# A minibinder for the CI repressor N-terminal domain-containing protein

The target is the bacteriophage CI repressor N-terminal domain-containing protein from Desulfovibrio.

Target sequence: MSVSLLSDFAAAMERIRAVTGCGTQRELGRFLGINQSAISDAKRRGTIPAEWLLTLLRGKGINPDWILTGKGARCLRPAEPAEAAFQTVSVTDISPPE

Starting binder sequence: DPEAEEERRLYLRVILYFRRAVRRPLEEARRAGERARRLALRLKREIVEYFRRYAGKYGLDEAIDELERV

A model of the two together, with the target as the first chain:
């Protein structure tokens, strides 16, 4: 197991932001149920905590290995490509107020 | 079936990742208070539950059992 610390972390964070739709670190913290210092600590260490990966896996089916490496299947549930076949009517639909 | 074998390897890699990732919190929790231990055990339990639900069809029960015993 070999990890390039800072560049791998930044890329993993980009993938996390893409799959959560969180545009800010504050939004991401709310989504993951963690405070800002936990995010800053992870950035300093260059390591994605396992709790974050579980939250994404349970909530969205996202493959933790893909988050960490960018390789392989994005989702751990490859049984059906329904998301690829489904088109939403609008990207600008009304979201709940934040 | 090479596609199914690749999926099995993918699940196994993720299970082994989580097995490593929970060892340190659990070891540290043994010296910490009951709250830290409960949090670390809950994390492990939720991981095990997820993989029993979704990875059983790949013949990975033994790997999941090893994770649960950490």
């Amino acid at each position: 197991m070999s990890v390039s610390l800072l560049s791998d972390f930044a890329a993993a964070m980009e993938r996390i932001r893409a799959v959560t739709g969180c545009g800010t670190q504050r939004e991401l913290g709310r989504f993951l149920g963690i405070n800002q210092s936990a995010i800053s600590d992870a950035k300093r260490r260059g390591t994605i905590p396992a709790e974050w990966l579980l939250t994404l896996l349970r909530g969205k089916g996202i493959n933790p290995d893909w988050i960490l490496t960018g390789k392989g299947a994005r989702c751990l549930r490859p049984a059906e490509p329904a998301e690829a076949a489904f088109q939403t009517v609008s990207v600008t639909d009304i979201s709940p107020p934040e | 079936d090479p596609e199914a074998e690749e999926e099995r390897r993918l699940y196994l890699r993720v299970i082994l990742y989580f097995r490593r990732a929970v060892r340190r919190p659990l070891e540290e929790a043994r010296r910490a208070g009951e709250r830290a231990r409960r949090l670390a055990l809950r994390l492990k339990r939720e991981i095990v539950e997820y993989f029993r639900r979704y990875a059983g069809k790949y013949g990975l029960d033994e790997a999941i059992d090893e994770l649960e015993r950490v």

Every structure and every effect on binding described here comes from a computational prediction, and none has been measured.

## Helix 2 and the charged contacts

Design 1 makes the substitution Y50W in the starting binder. As a result, much of the predicted affinity is lost. Y50, on binder helix 2, rests against target L57 and R58, whereas the tryptophan variant cannot be placed reliably on the target. The larger double ring probably does not fit this space, and tyrosine stays.

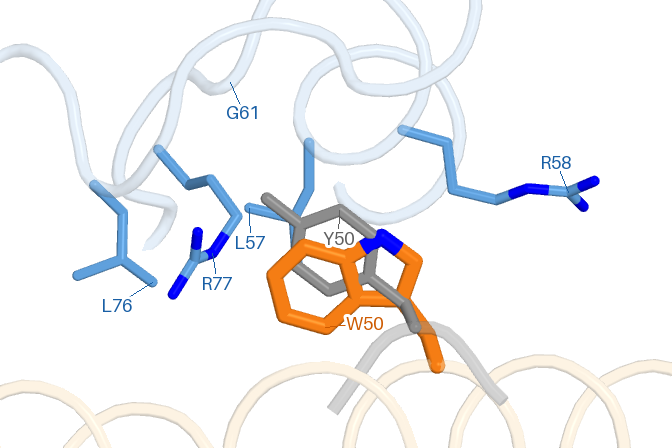
Y50W is shown with target L57, R58, L76 and R77, with the old side chain in gray, the new one in orange and target residues in blue. The close-ups each come from a single predicted structure, whose polar contacts are dashed; the description keeps to bonds found in a majority of the models.

Design 2 carries R13K, and its predicted affinity is classed as improved. On binder helix 1, R13 forms a salt bridge with target D65. Lysine preserves this pairing of opposite charges and also packs against D65, which may reflect a closer fit. This becomes the best design so far.

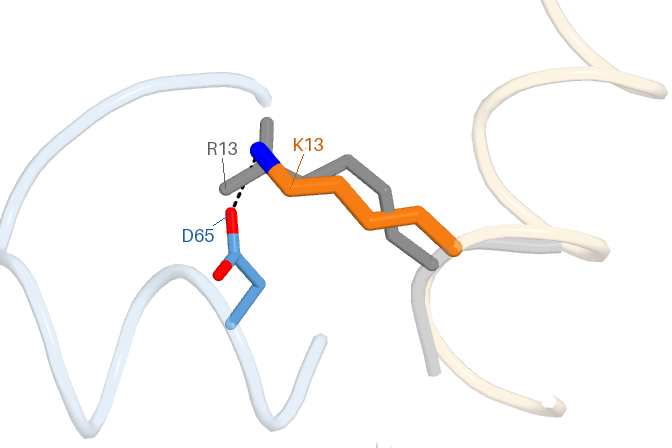
R13K is shown beside target D65.

Design 3 adds E6R/L39R and is predicted to bind more tightly than the best design so far. Binder position 6 has no lasting contact before or after, while position 39, on helix 2, goes from none to grazing target E51. Both substitutions make the binder more positive, which may suit the acidic E51, but their effects cannot be separated. Both are carried forward.

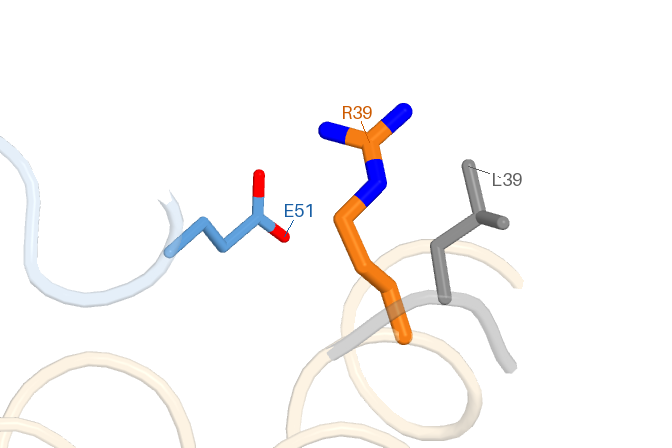
L39R is shown beside target E51.

Design 4 introduces K57P, and the result is a large loss of computed affinity. Neither side chain at this helix 2 position holds a contact with the target, yet the binder changes its placement. Proline lacks the backbone hydrogen that a helix uses for hydrogen bonding, so local distortion is a possible cause. The substitution is set aside.

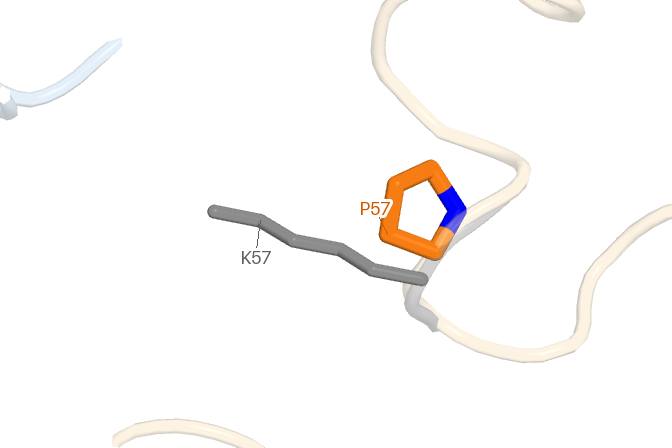
K57P is shown with the old binder superposed on the new pose and no target residue near enough to draw.

Design 5 carries K13N, with predicted affinity classed as essentially unaltered. The short, neutral asparagine gives up the salt bridge and packing with target D65 and only brushes it. The charge pair therefore seems dispensable here, and these contacts alone do not explain the ranking at position 13. Binder K13 stays.

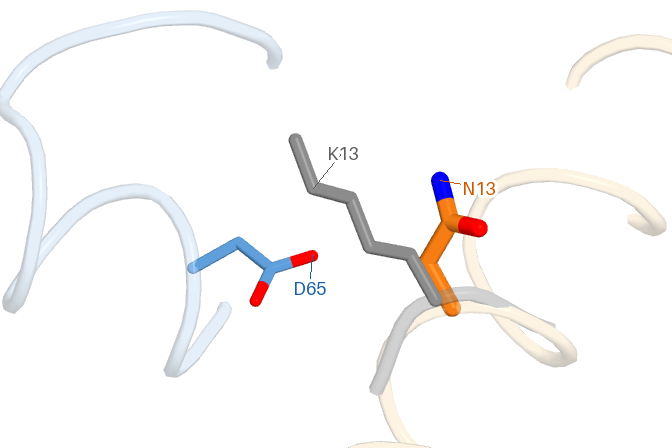
K13N is shown beside target D65.

## The binder's tyrosines and N-terminus

Design 6, Y11M/K13H/Y54V, is predicted to bind far more weakly than the best design so far. Binder Y11 packs against target L76, binder K13 pairs with target D65, and binder Y54 lies against target R77. None of the replacements maintains a contact, although binder Y17 gains one with target P64. Since design 5 tolerates losing the salt bridge, the missing tyrosine rings are the likelier cause. All three substitutions are dropped.

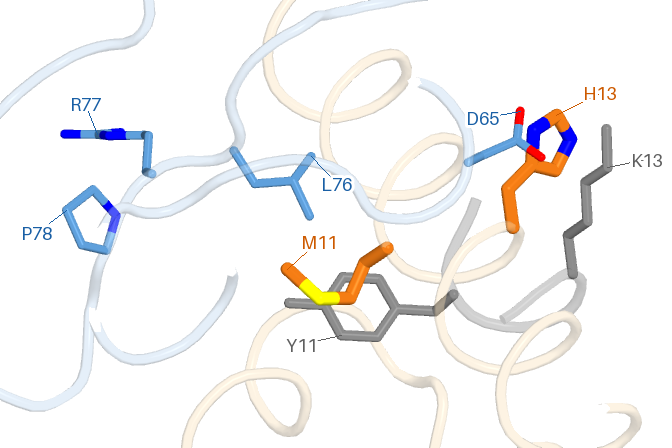
Y11M and K13H are shown with target D65, L76, R77 and P78.

Design 7 combines K13L/Y17K/Y50W, and as a result modelled affinity falls steeply. No dependable arrangement of the complex emerges, and nothing is kept. Y50W has that effect alone in design 1, so it may suffice here. The other substitutions could add to it by removing the charged partner of target D65 and putting a charge where binder Y17 covers the hydrophobic target residues L53 and L68.

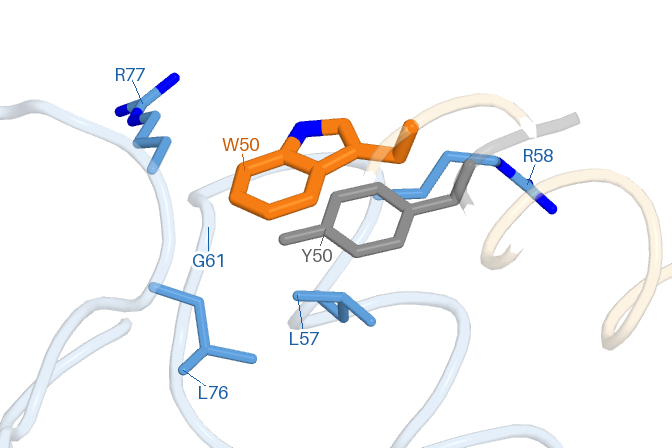
Y50W is shown with target L57, R58, G61, L76 and R77.

Design 8 carries D1S, and its predicted affinity counts as improved. The substitution removes a negative charge from the loop at the binder's N-terminus. Neither aspartate nor serine engages the target steadily, so the contacts do not explain the gain. The best design so far now contains D1S/E6R/R13K/L39R.

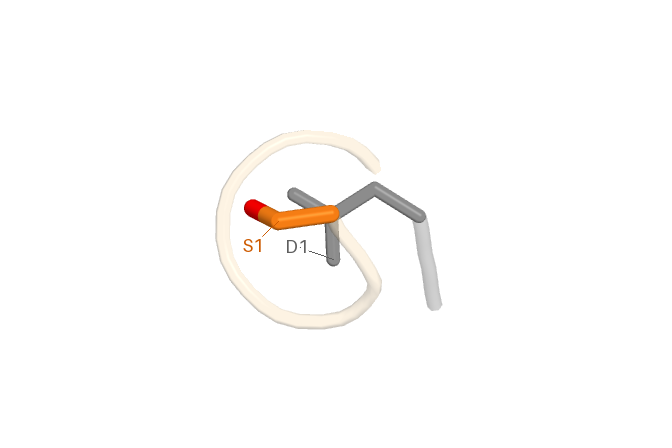
D1S is shown with no target residue close enough to draw.

## Around target E51, L54 and R58

Design 9, E7F/E46D, is expected to bind far more weakly than the best design so far. Binder E46, on helix 2, forms a salt bridge with target R58, which aspartate, one methylene shorter, does not reproduce. Binder position 7 has no stable contact in either form. The binder also moves, losing the packing of its V14 on target L76 and the contacts of its Y50 with target R58 and R77. The shorter reach is a plausible cause, but E7F may share in it. Neither is kept.

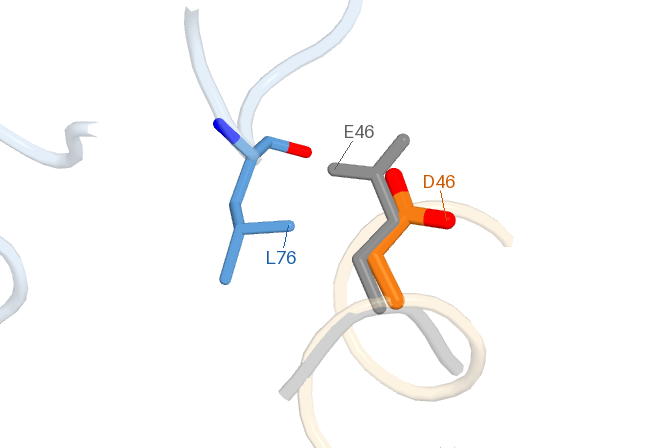
E46D is shown with target L76, with the old binder superposed on the new pose.

Design 10 combines K13R/I47A/K57P, and as a result predicted affinity is gained. Binder R13 retains the salt bridge to target D65, the small binder A47 only grazes target L54 where isoleucine packs, and binder P57 now rests on target A79. Binder E7 gains packing and a backbone hydrogen bond with target R77, and binder L10 reaches target L76. In exchange, binder F18 leaves target P64, and binder Y50 and Y54 lose contacts with target R77.

Proline 57 is thus very costly in design 4 but accommodated here. One possibility is that the smaller residue at 47 lets the binder settle differently against the target loop, although no variant isolates this. All three substitutions enter the best design so far.

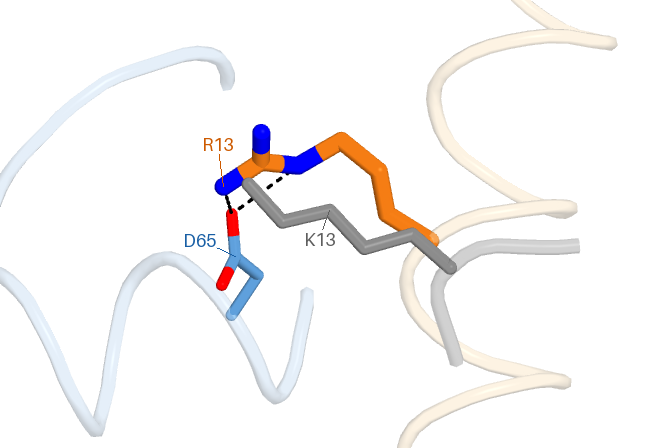
K13R is shown beside target D65.

Design 11 carries R39M, and its computed affinity is classed as about unchanged. In the best design so far, binder R39 forms a salt bridge with target E51, which methionine merely brushes. This charge pair appears to add little, perhaps because charged groups must shed water to meet. Arginine stays.

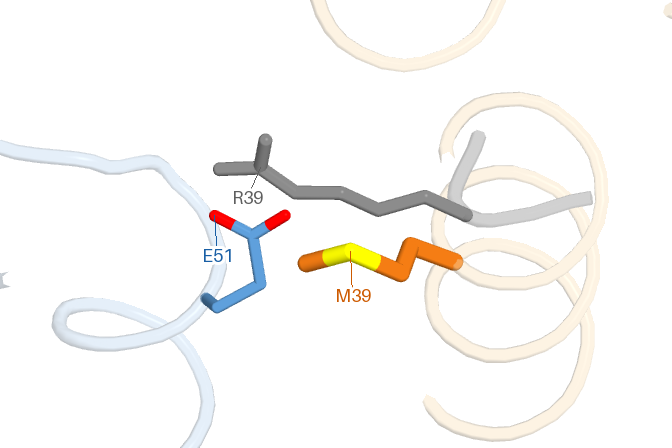
R39M is shown beside target E51.

Design 12, Y50H, is predicted to bind about as well as the best design so far. Histidine packs against target L57 and R58 as tyrosine does, and binder A47 gains packing on target L54. Together with design 1, this suggests that position 50 accepts a single flat ring more readily than a double one, although the backgrounds differ. Tyrosine is retained.

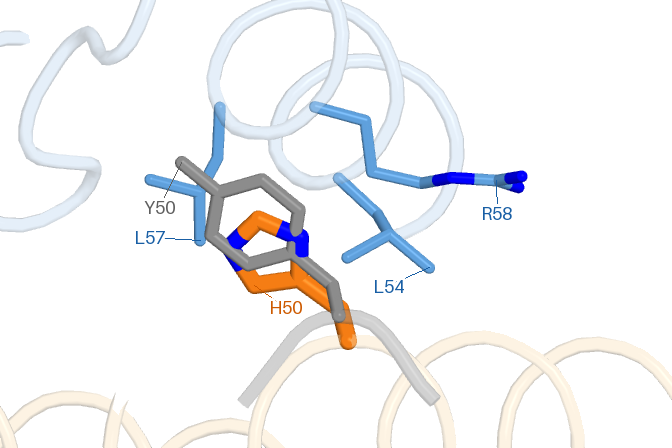
Y50H is shown with target L54, L57 and R58.

## The hydrophobic face

Design 13 introduces L10Q/Y11W/L26F, with the result that predicted affinity is lost. Binder L10 packs on target A73 and L76, which the polar glutamine scarcely reaches. Binder W11 keeps target L76 and adds target L57, but lacks tyrosine's packing and backbone hydrogen bond with target R77. Binder E7 also lets go of that arginine, while binder position 26 has no steady contact either way. A looser hold on the target loop seems to outweigh several new helix 2 contacts, and the set is dropped.

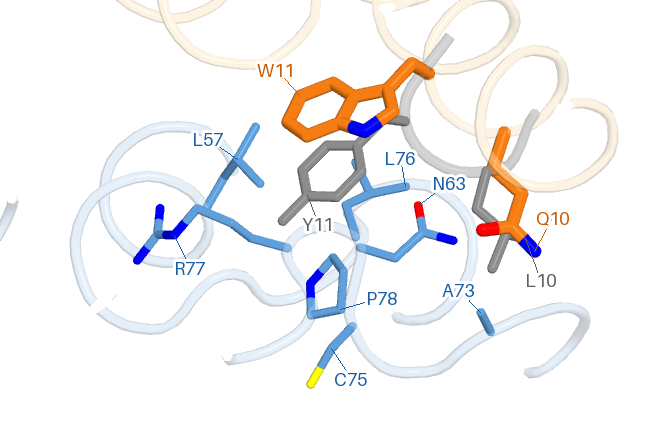
Y11W and L10Q are shown with target L57, A73, L76, R77 and neighboring residues.

Design 14 carries R6V/Y11V/F18I, and its predicted affinity is classed as severely compromised. Binder F18 spans target A50, L53 and L54, whereas isoleucine only skims L54. Binder V11 keeps target L76 but loses R77, and binder V6 loses a faint contact with target A73. The binder shifts, breaking the backbone hydrogen bond between its Y54 and target A79. Small β-branched residues probably cannot fill the space of the two rings, and they can be less favorable in helices. None is kept.

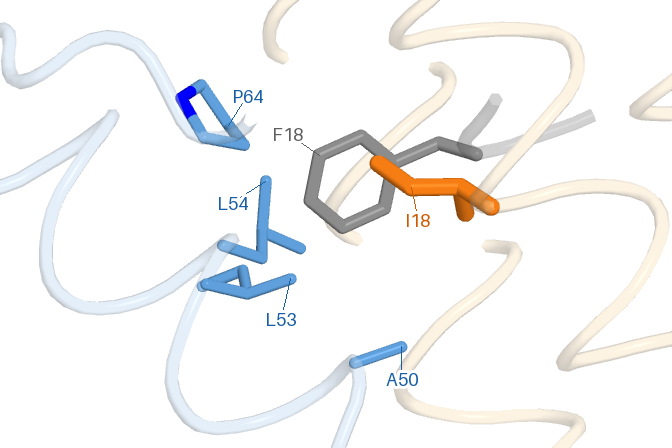
F18I is shown with target A50, L53, L54 and P64.

Design 15, R6Y/R39N/F51M, is modelled as binding more weakly than the best design so far. Binder Y6 grazes target G72 as well as A73, binder N39 loses the salt bridge to target E51, and binder M51 hardly meets target L57, where phenylalanine packs. Among other changes, binder F18 trades target L53 for P64. Because design 11 tolerates losing the same salt bridge, F51M is a reasonable suspect, though it is not isolated. The set is discarded.

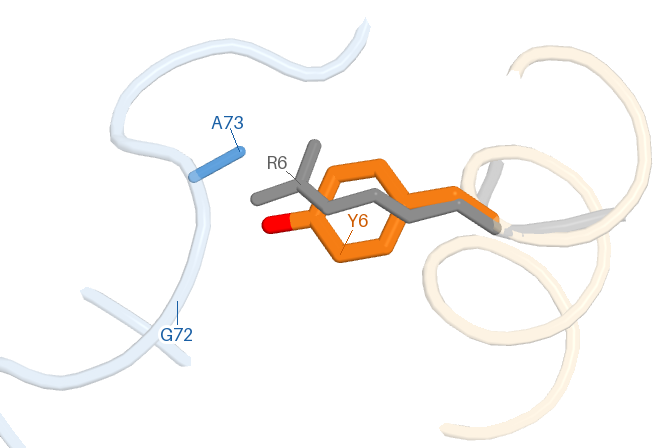
R6Y is shown with target G72 and A73, with the old binder superposed on the new pose.

## The target loop from R77 to A79

Design 16 makes the single substitution Y54I, and as a result computed affinity is lost. Binder Y54, on helix 2, packs on target P78, and its backbone hydrogen bonds to that of target A79. Isoleucine does neither, and binder E7 and Y58 lose their hydrogen bonds to the backbone of target R77. Aromatic rings pack well against proline, so the tyrosine may hold the loop in place for these other contacts. It stays.

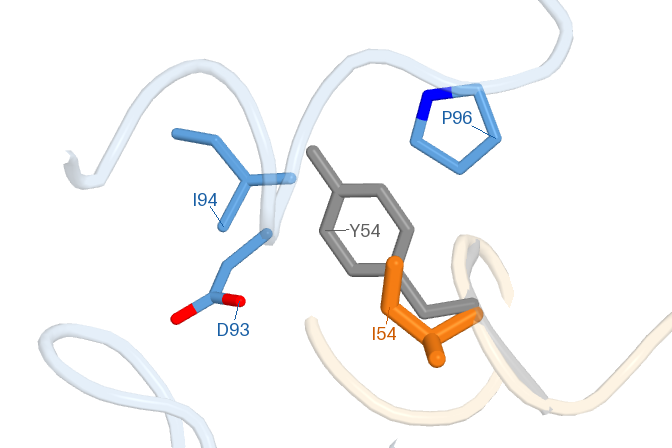
Y54I is shown with target D93, I94 and P96, with the old binder superposed on the new pose.

Design 17 carries E46F, and its predicted affinity counts as compromised. In this background binder E46 only brushes target L54 and R58, whereas phenylalanine packs on R58. However, binder E7 and Y58 again lose their hydrogen bonds to target R77, and Y58 leaves target P78. The local gain apparently costs more at the loop than it returns, so glutamate is retained.

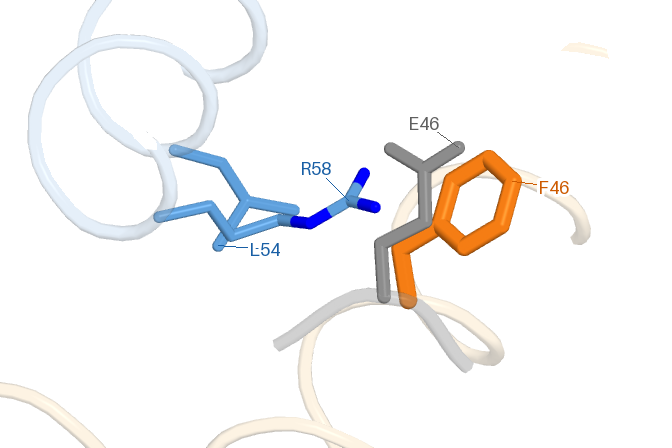
E46F is shown with target L54 and R58.

Design 18, Y17M/Y54I, is predicted to bind more weakly than the best design so far. Binder Y17 covers target A50, L53 and L68, while methionine meets L53 and P64. Binder I54 again loses target P78 and A79, and binder E7 and Y11 lose hydrogen bonds to target R77. Y54I alone gives a similar outcome, so the effect of Y17M remains uncertain. Neither is kept.

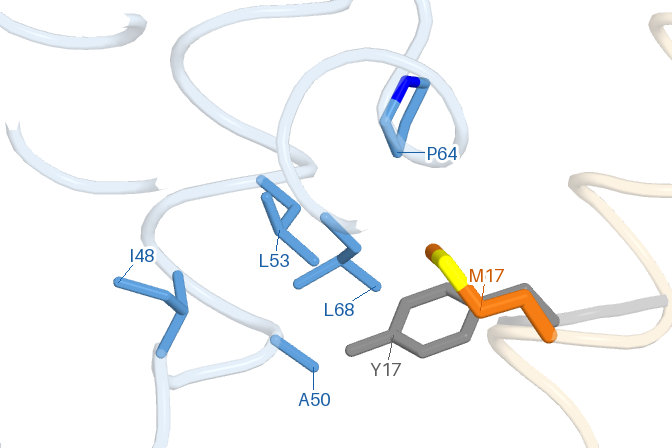
Y17M is shown with target I48, A50, L53, P64 and L68.

Design 19 combines Y11E/R53W/Y58W, and as a result much of the predicted affinity is lost. Binder E11 forms a salt bridge with target R77, replacing tyrosine's packing on target L76 and R77 and its backbone hydrogen bond. Binder Y58 hydrogen bonds to the same backbone and packs on target P78 and A79, whereas tryptophan only grazes R77. Binder position 53 swaps a faint contact with target A79 for one with P81. The new charge pair seems a poor exchange for two tyrosines fitted against the loop, and the set is dropped.

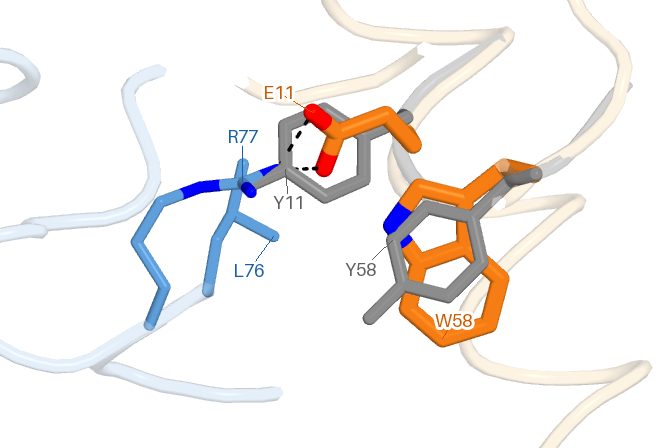
Y11E and Y58W are shown with target L76 and R77, with the old binder superposed on the new pose.

## The whole interface

The best design overall is design 10, which is predicted to bind far more tightly than the starting binder and has a confidently modelled interface. It differs from the start by D1S/E6R/L39R/I47A/K57P, with position 13 back at arginine.

Final binder sequence: SPEAERERRLYLRVILYFRRAVRRPLEEARRAGERARRRALRLKREAVEYFRRYAGPYGLDEAIDELERV

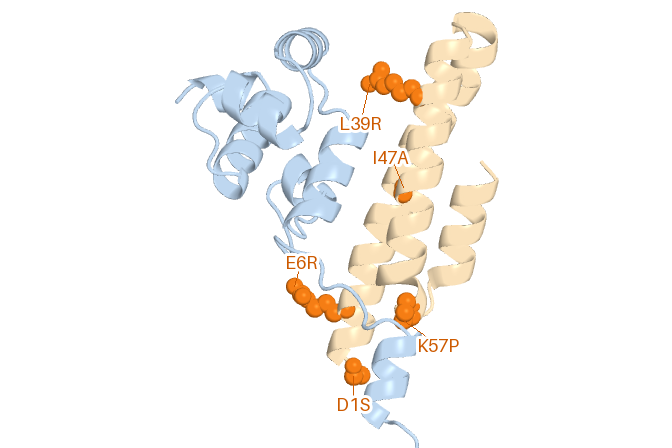
The whole final complex is shown with the target in pale blue, the binder in pale orange and the side chains that differ from the start as orange spheres.

The predictions favor a binder that covers two areas of the target. One is the largely hydrophobic helical surface formed by target A50, L53, L54, L57, P64 and L68. The binder meets it with aliphatic V14 and L43 and aromatic Y17, F18, Y50 and F51, and histidine serves about equally well at 50. The other is the target loop from A73 to A79. Here the favored binder has leucine at 10, tyrosines at 11, 54 and 58, and hydrogen bonds to the loop's backbone. Y54 has the most direct support, since the other three are varied only in combinations. Binder E7 and P57 also meet this loop, but the proline is favored only in the design that also carries K13R/I47A.

The salt bridges from binder positions 13 and 39 to target D65 and E51 appear less demanding, as each position accepts a neutral residue at little predicted cost. The predictions disfavor tryptophan at binder position 50, isoleucine at 54, phenylalanine at 46, and combinations that replace the contacting rings with small or charged side chains. A new contact tends not to raise predicted affinity when it comes at the expense of the packing and backbone hydrogen bonds along the target loop.